# Nanobody substitutions against a bacterial hemerythrin-like domain-containing protein

Target, a hemerythrin-like domain-containing protein from bacteria: MLSCDNKTREVFMSFLGKMFGGGQSEPKNEERSFPLDQGLAAFFQQDHRNCDLDYAELEAALGTGNEEEIKEKWQRFDKNMRRHFEMEEKEFFPQFEQKTGMTQGGPTFVMRMEHARMCVVLEQMAALIEEGQYEEVRNQGDTLLMLAQQHNVKEEGMLYPMAGQHLAQEWSEISESLKRYLD

Starting nanobody (VHH), numbered sequentially along the chain: QVQLVESGGGSVQAGGSLRLSCAASGSTFRINDAGWYRQAPGKQRELVAAIFSGGSIYYADFVKGRFTISRDNAKNTVYLQMNSLKPEDTAVYYCKALISRIADPGDSSFYWGQGTQVTVSS

Predicted starting complex, target first:
């Protein structure tokens, strides 16, 4: 059983503005933020954007060939992706699953499986970075971007809005629990 | 290219029933996760029911017990059977569905239908 419990690796969205299935107008947010006061959907959607920025910085660093910069940007990206998955899997998904009763047949089960698949790609990229094979990191990164884009379409298109509506009364408790991940 | 087409709306007396349908255009597409939303005048669009490809079904608290969501994969269609309708159910109902190509199920996107009016008179 694959599990994404590795605390060193996480991945989410592309800087290239492909968050909503291509055809994007222009990026709306180029800054990291944690809008705990704007509800569940807004918070997690913004964290996808936060991870997009981290990935874009990694991509830029790969272009320089500077080993120290690449490893720094990789570690930030990997850490923040892991934080994103952990916040969902430990603080958000269980509340949704408990309240709706949807477990193995529901959307959060699929999201957990897709997190695990992306973690496999992250592990491959981490190894390639350690070996200095930056062209192959880009190739694996393309695979990761495709997986993340399809994953995020499902979350942002239905799961997050549905959860924001269904867990509105629980959001104050959930958002409080999320604060420790951000400090 | 691909379109979601809703049908089955209309006017009905309180206590009546309607069955909404949502079908994807084109034989090369498949509906996966899907949901019905509604929007009454002056209100936000809200989720009514959802059906997921893994088999789970969600109903909002306000419609549970009166409405049934289902799908027919052979017809590539999602249904909302609405019974015991009340005037407060009056709204435009929208289908939202995750649609993929049959040849490439990992390449999917959400689409909205155009909406169908449901009016329940007292």
């Amino acid at each position: 059983m694959l599990s994404c419990d590795n605390k060193t690796r996480e991945v989410f969205m592309s800087f290239l503005g492909k968050m909503f299935g291509g055809g994007q107008s222009e990026p709306k947010n180029e800054e990291r933020s944690f809008p705990l006061d704007q509800g569940l959907a807004a918070f997690f959607q913004q964290d996808h954007r936060n991870c997009d920025l981290d990935y874009a910085e990694l991509e830029a660093a790969l272009g320089t060939g500077n080993e120290e910069e690449i490893k720094e940007k990789w570690q930030r990206f990997d850490k923040n992706m892991r934080r994103h998955f952990e916040m969902e899997e430990k603080e958000f998904f269980p509340q949704f699953e408990q309240k709706t009763g949807m477990t193995q047949g529901g959307p959060t089960f699929v999201m957990r499986m897709e997190h695990a698949r992306m973690c496999v790609v992250l592990e491959q990229m981490a190894a390639l970075i350690e070996e200095g094979q930056y062209e192959e990191v880009r190739n694996q990164g393309d695979t990761l971007l495709m997986l993340a884009q399809q994953h995020n379409v499902k979350e942002e298109g239905m799961l997050y809005p549905m959860a924001g509506q269904h867990l509105a009364q629980e959001w104050s408790e959930i958002s409080e629990s999320l604060k420790r991940y951000l400090d | 290219q691909v379109q979601l087409v809703e049908s089955g709306g209309g006017s009905v007396q309180a206590g009546g029933s309607l069955r909404l349908s949502c079908a994807a255009s084109g034989s090369t597409f498949r509906i996966n996760d899907a949901g019905w939303y509604r929007q009454a005048p002056g209100k936000q669009r809200e989720l009514v029911a959802a059906i997921f490809s893994g088999g789970s079904i969600y109903y909002a608290d306000f419609v549970k017990g009166r409405f049934t969501i289902s799908r027919d994969n052979a017809k590539n269609t999602v249904y909302l059977q609405m019974n015991s309708l009340k005037p407060e159910d009056t709204a435009v109902y929208y289908c939202k569905a995750l649609i993929s190509r049959i040849a490439d199920p990992g390449d999917s996107s959400f689409y909205w239908g155009q909406g169908t009016q449901v009016t329940v008179s007292s």

All structures and effects described here are computed, and none has been confirmed by experiment.

Trial 1. F110D, in CDR3, is predicted to be strongly deleterious. In the starting design, which serves as the baseline, the F110 ring lies against the target's V153, K154, G157 and M158, a helical patch where glycine leaves room for a bulky group. With aspartate, the nanobody cannot be placed on the target with confidence. A short, charged side chain probably covers this largely nonpolar surface poorly and is costly to bury. F110 stays.

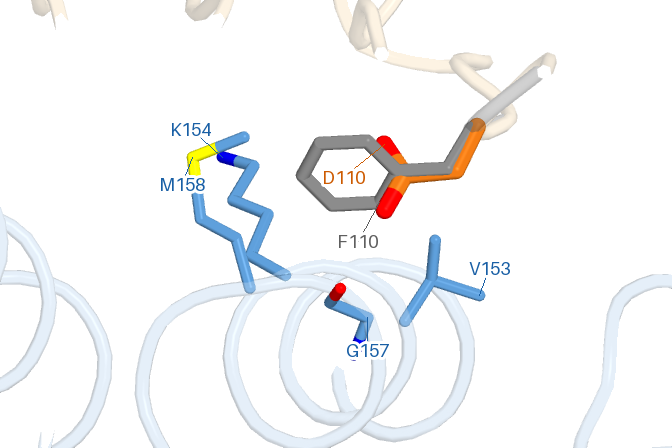
F110D with target V153, K154, G157 and M158, with the variant overlaid on the baseline pose, the old side chain in gray, the new one in orange and the target's residues in blue. Dashes in these pictures mark polar contacts in a single prediction; a bond that most other predictions lack is treated as absent in the text.

Trial 2. K96T, also in CDR3, is predicted to weaken binding greatly. The baseline lysine donates a hydrogen bond to the backbone of target G157, whereas the threonine variant has no reliable binding pose. Threonine can form hydrogen bonds too, but it is uncharged and likely too short to reach the same partner. The lysine is kept.

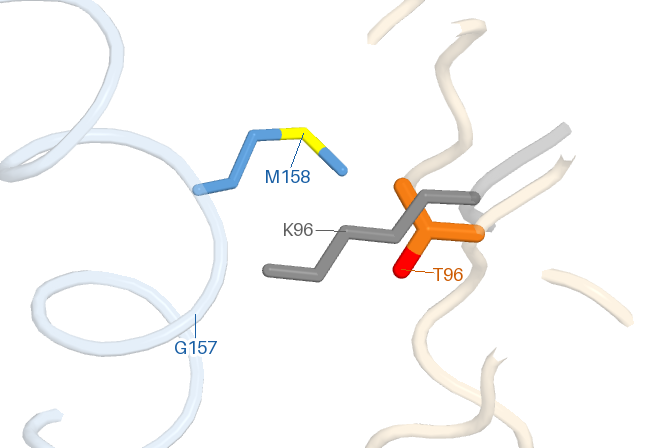
K96T with target G157 and M158.

Trial 3. A34L, in CDR1, is predicted to be neutral. Alanine only grazes target M158, and the larger leucine does no more. Elsewhere, the nanobody's S56 stops packing against target G105 and its Y58 loses contact with target T100. The extra hydrophobic bulk appears to fit without finding a useful surface, and it is not carried forward.

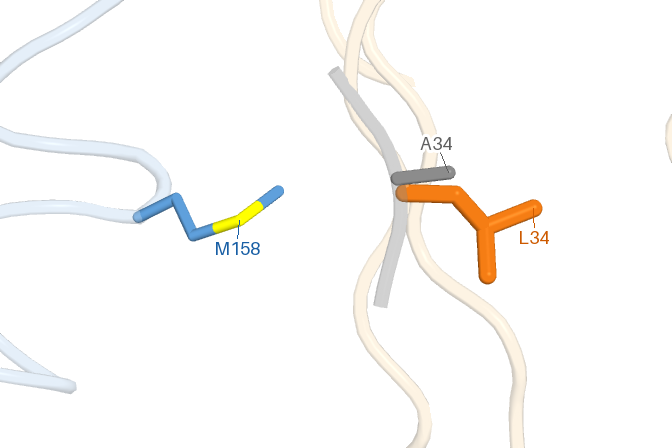
A34L with target M158.

Trial 4. With K96S in CDR3, predicted binding is sharply reduced. The lysine's hydrogen bond to the target's G157 backbone is again at stake, and the modelled complex becomes uncertain. Serine lacks threonine's branching methyl group yet fares similarly, which suggests that the trouble is lost reach or charge more than crowding. The baseline is unchanged.

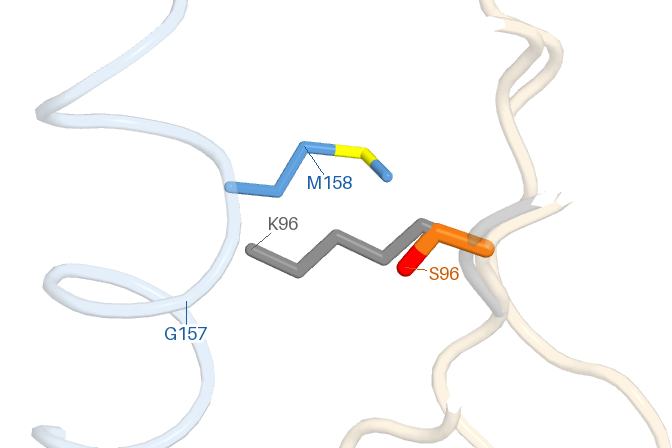
K96S with target G157 and M158, with the variant overlaid on the baseline pose.

Trial 5. F110L, in CDR3, is predicted to be highly damaging. Where phenylalanine covers target V153, K154, G157 and M158, leucine yields no dependable placement of the nanobody. Since leucine preserves the nonpolar character, hydrophobicity alone seems insufficient. The patch probably needs the size and flat face of an aromatic ring, and F110 is retained.

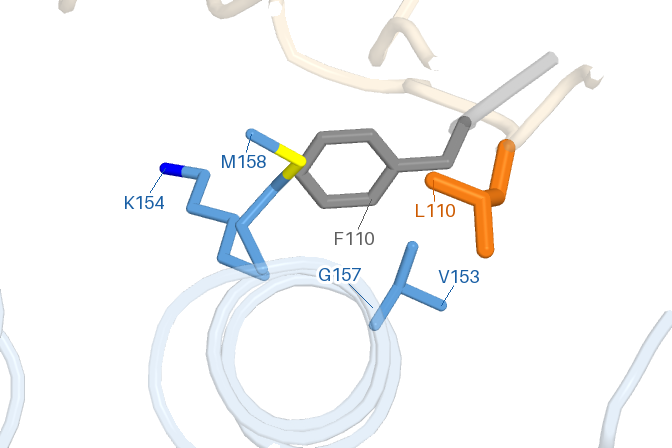
F110L with target V153, K154, G157 and M158.

Trial 6. F52I, in CDR2, leaves predicted binding essentially unchanged. Phenylalanine nestles among the target's M102, P107, M158 and M162, while isoleucine only brushes P107 and M158. The nanobody's S56 also loses its packing and its main-chain hydrogen bond with target G105, and its F110 loses contact with target K154. These losses do not explain the neutral result, although isoleucine does keep a methionine-rich site nonpolar. The baseline keeps F52.

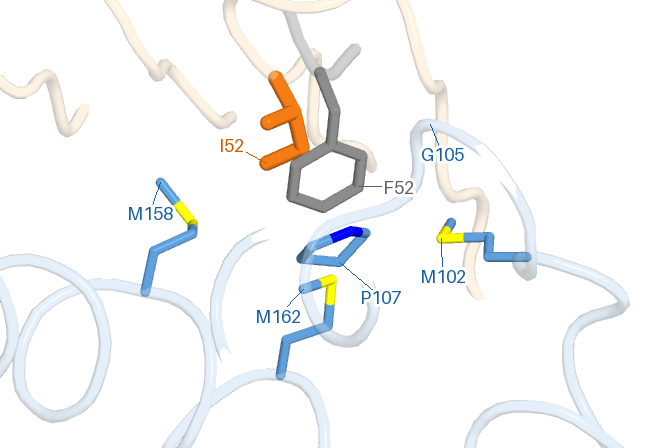
F52I with target M102, G105, P107, M158 and M162.

Trial 7. G54D, in CDR2, is predicted to weaken binding severely. The glycine makes only marginal contact with target G105, and the aspartate variant has no trustworthy pose from which to read new contacts. One plausible reason is that a negative charge is unwelcome beside the target's loop backbone and nonpolar V110. The substitution is discarded.

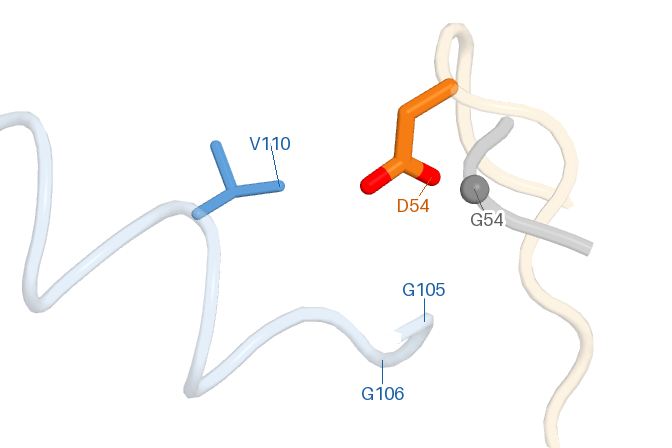
G54D with target G105, G106 and V110.

Trial 8. Y58F, in CDR2, is predicted to be tolerated, with no clear gain or loss. Tyrosine rests against target T100, M102, M162 and H166 and forms a hydrogen bond with H166. Removing the hydroxyl costs that bond and the T100 contact, but the ring still meets both methionines and the histidine. The ring therefore seems to supply most of what this position contributes. Y58 remains in the baseline.

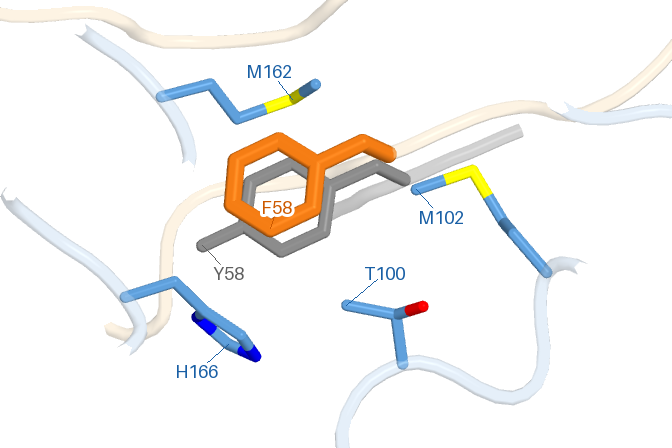
Y58F with target T100, M102, M162 and H166.

Trial 9. K96V, in CDR3, is predicted to be very deleterious. Valine has no side-chain donor to replace the lysine's hydrogen bond to the backbone of target G157, and the variant finds no convincing pose. Short side chains thus do badly here whether polar or nonpolar. Lysine's length and charged tip are the likely requirement, though these variants cannot separate the two. K96 is kept.

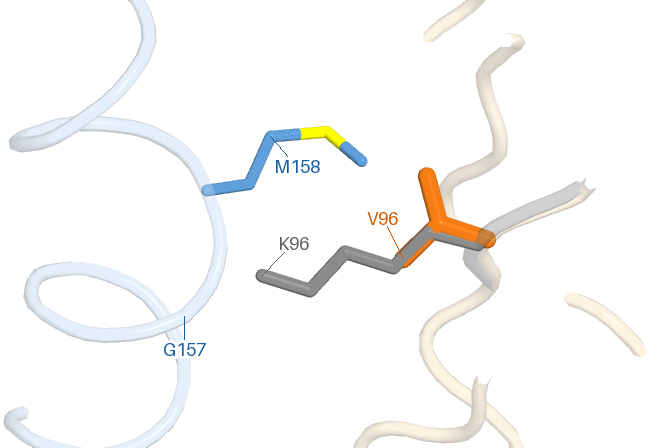
K96V with target G157 and M158, with the variant overlaid on the baseline pose.

Trial 10. G54L, in CDR2, is predicted to be beneficial. Glycine scarcely reaches target G105, but leucine packs against it and extends to F109 and V110 on the adjoining target helix. Covering this hydrophobic surface apparently outweighs the loss of a backbone hydrogen bond between the nanobody's framework residue L47 and target Q165. The position evidently has room for a side chain, which points to charge as aspartate's problem. G54L enters the baseline.

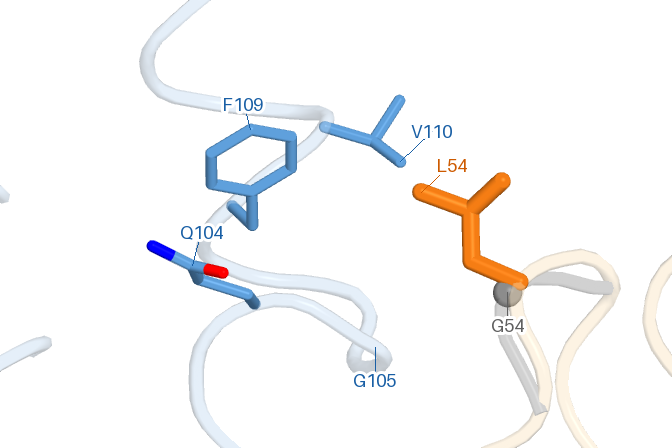
G54L with target Q104, G105, F109 and V110.

Trial 11. With S56G in CDR2, predicted binding is improved. Serine lies against target M102 and G105 and forms hydrogen bonds to the backbone of target G105 and G106. Glycine keeps only the main-chain to main-chain bond with G105, and the nanobody's Y58 also loses contact with target M102. The contacts alone do not account for the gain. Glycine's wider range of backbone angles may let CDR2 settle against the target loop with less strain. The baseline now carries G54L/S56G.

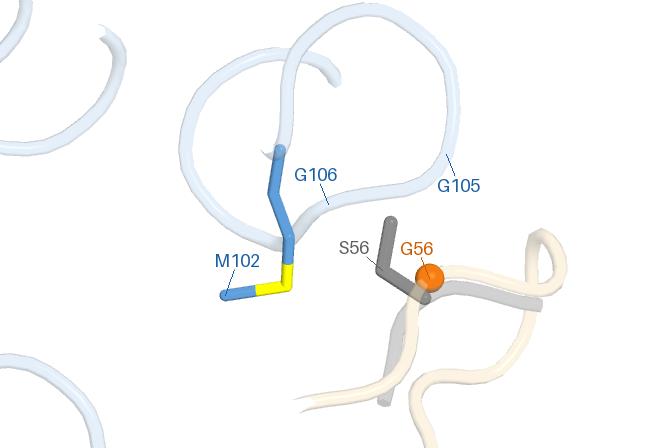
S56G with target M102, G105 and G106.

Trial 12. S109G, in CDR3, is predicted to be neutral. Serine and glycine both sit at the fringe of the interface, just skimming target V153, so the serine hydroxyl seems to add little. A backbone hydrogen bond from the nanobody's G106 to target Q150 disappears at no evident cost. The substitution is not adopted.

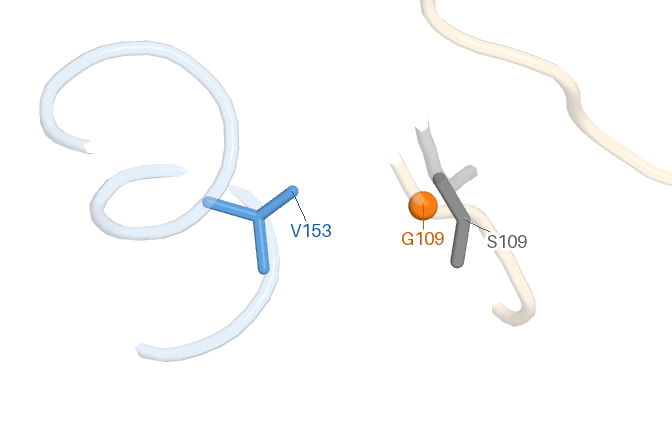
S109G with target V153.

Trial 13. L54Q, in CDR2, leaves predicted binding about the same. Glutamine preserves leucine's contacts with target G105 and V110 but not with F109, and the nanobody's Y58 loses contact with target T100. A polar group is thus acceptable here, and the aromatic contact appears dispensable. Taken with the aspartate result, this suggests that the site suits an uncharged side chain long enough to lie against V110. L54 stays.

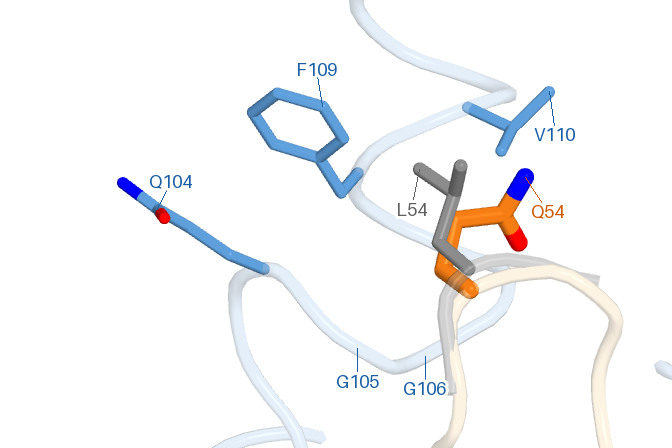
L54Q with target Q104, G105, G106, F109 and V110.

Trial 14. S108G, in CDR3, is predicted to be tolerated without benefit. The position has only a glancing contact with target V153 before and after the change, and the nanobody's Y58 again loses contact with target T100. As with its neighbor S109, this serine's side chain probably does little at the interface. The baseline keeps it.

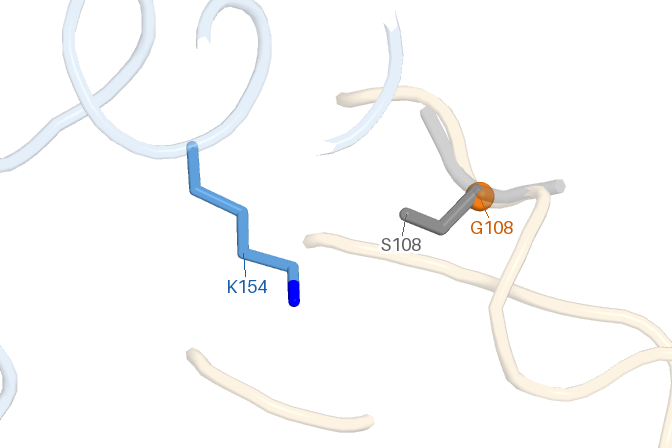
S108G with target K154.

Trial 15. L98F, in CDR3, is predicted to strengthen binding. Leucine contacts target K154, whereas phenylalanine spans both V153 and K154. The larger ring likely covers more of the valine and the lysine's aliphatic stem, on the helix that the nanobody's F110 also engages. The backbone hydrogen bond to target Q150 shifts from the nanobody's G106 to its P105, suggesting a small adjustment of CDR3, and its Y58 loses contact with target T100. L98F joins the baseline.

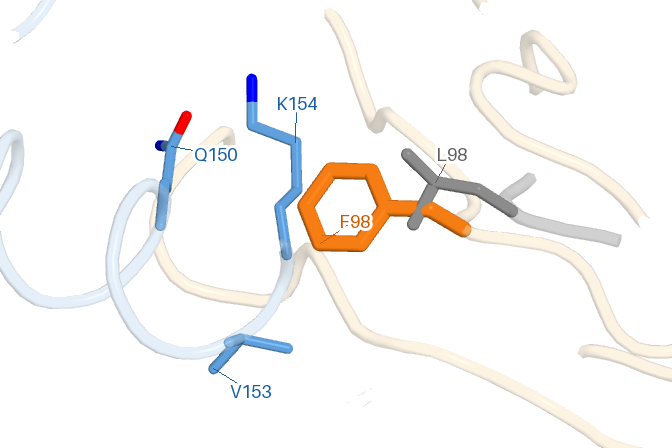
L98F with target Q150, V153 and K154.

Trial 16. S53D, in CDR2, is predicted to be neutral. Serine makes a faint contact with target V110, and aspartate has no persistent contact with the target. The carboxylate can probably remain in solvent, which would explain why a charge is tolerated here but not at neighboring position 54. S53 is retained.

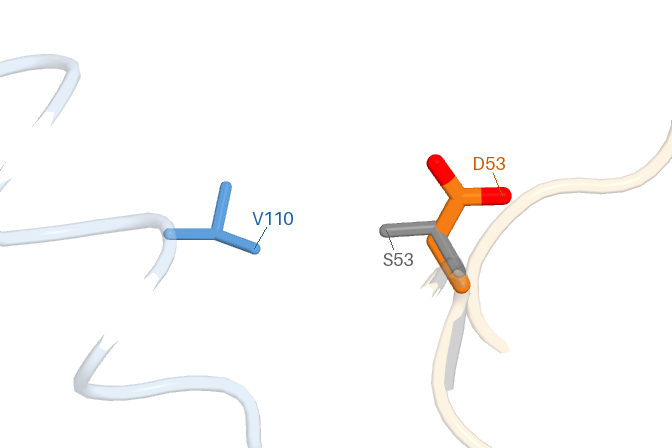
S53D with target V110.

Trial 17. F52R, in CDR2, is predicted to be deleterious. Phenylalanine occupies the site formed by target M102, P107, M158 and M162. With arginine, the nanobody adopts a different pose, and the new side chain lies against the target's D52 instead. Given that isoleucine is tolerated, the likely cause is a long, charged group in a hydrophobic site more than the loss of the ring. The baseline is unchanged.

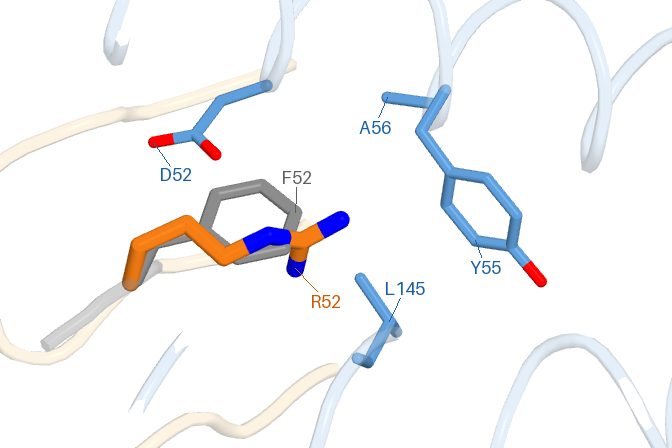
F52R with target D52, Y55, A56 and L145, with the baseline nanobody overlaid on the variant's pose.

The best design overall carries G54L/S56G/L98F. Its predicted binding is greatly improved over the starting nanobody, and its interface is modelled with confidence.

Final sequence: QVQLVESGGGSVQAGGSLRLSCAASGSTFRINDAGWYRQAPGKQRELVAAIFSLGGIYYADFVKGRFTISRDNAKNTVYLQMNSLKPEDTAVYYCKAFISRIADPGDSSFYWGQGTQVTVSS

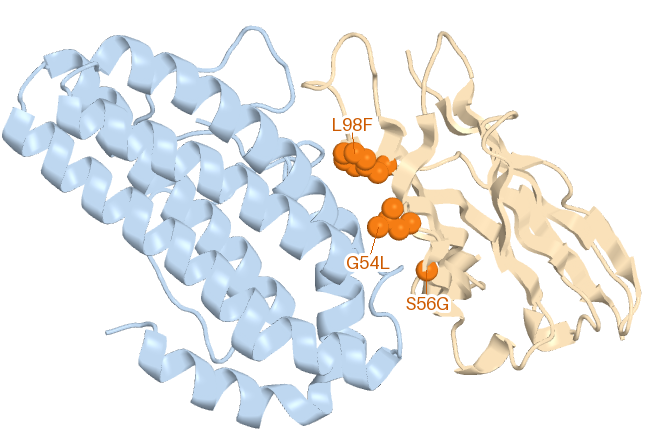
The whole final complex, with the target in pale blue, the nanobody in pale orange and the side chains that differ from the start as orange spheres.

Against this target, the predictions favor a largely nonpolar interface supported by hydrogen bonds to the target's backbone. In CDR3, they favor phenylalanine at 110 over target V153, K154, G157 and M158, another phenylalanine at 98 over V153 and K154, and lysine at 96 to reach the G157 backbone. F110 and K96 tolerate none of the replacements tried.

In CDR2, the predictions favor a hydrophobic residue at 52 for the methionine-rich site and a medium-sized, uncharged side chain at 54, such as leucine or glutamine, against target G105 and V110. Glycine is preferred to serine at 56, where the main chain bonds to target G105. An aromatic ring at 58, with or without its hydroxyl, lies against target M102, M162 and H166 in the modelled complexes, and framework L47 also contacts M162.

The substitutions tried at nanobody positions 34, 53, 108 and 109 make little predicted difference. The changes to avoid are a short side chain at 96, loss of the ring at 110, aspartate at 54 and arginine at 52.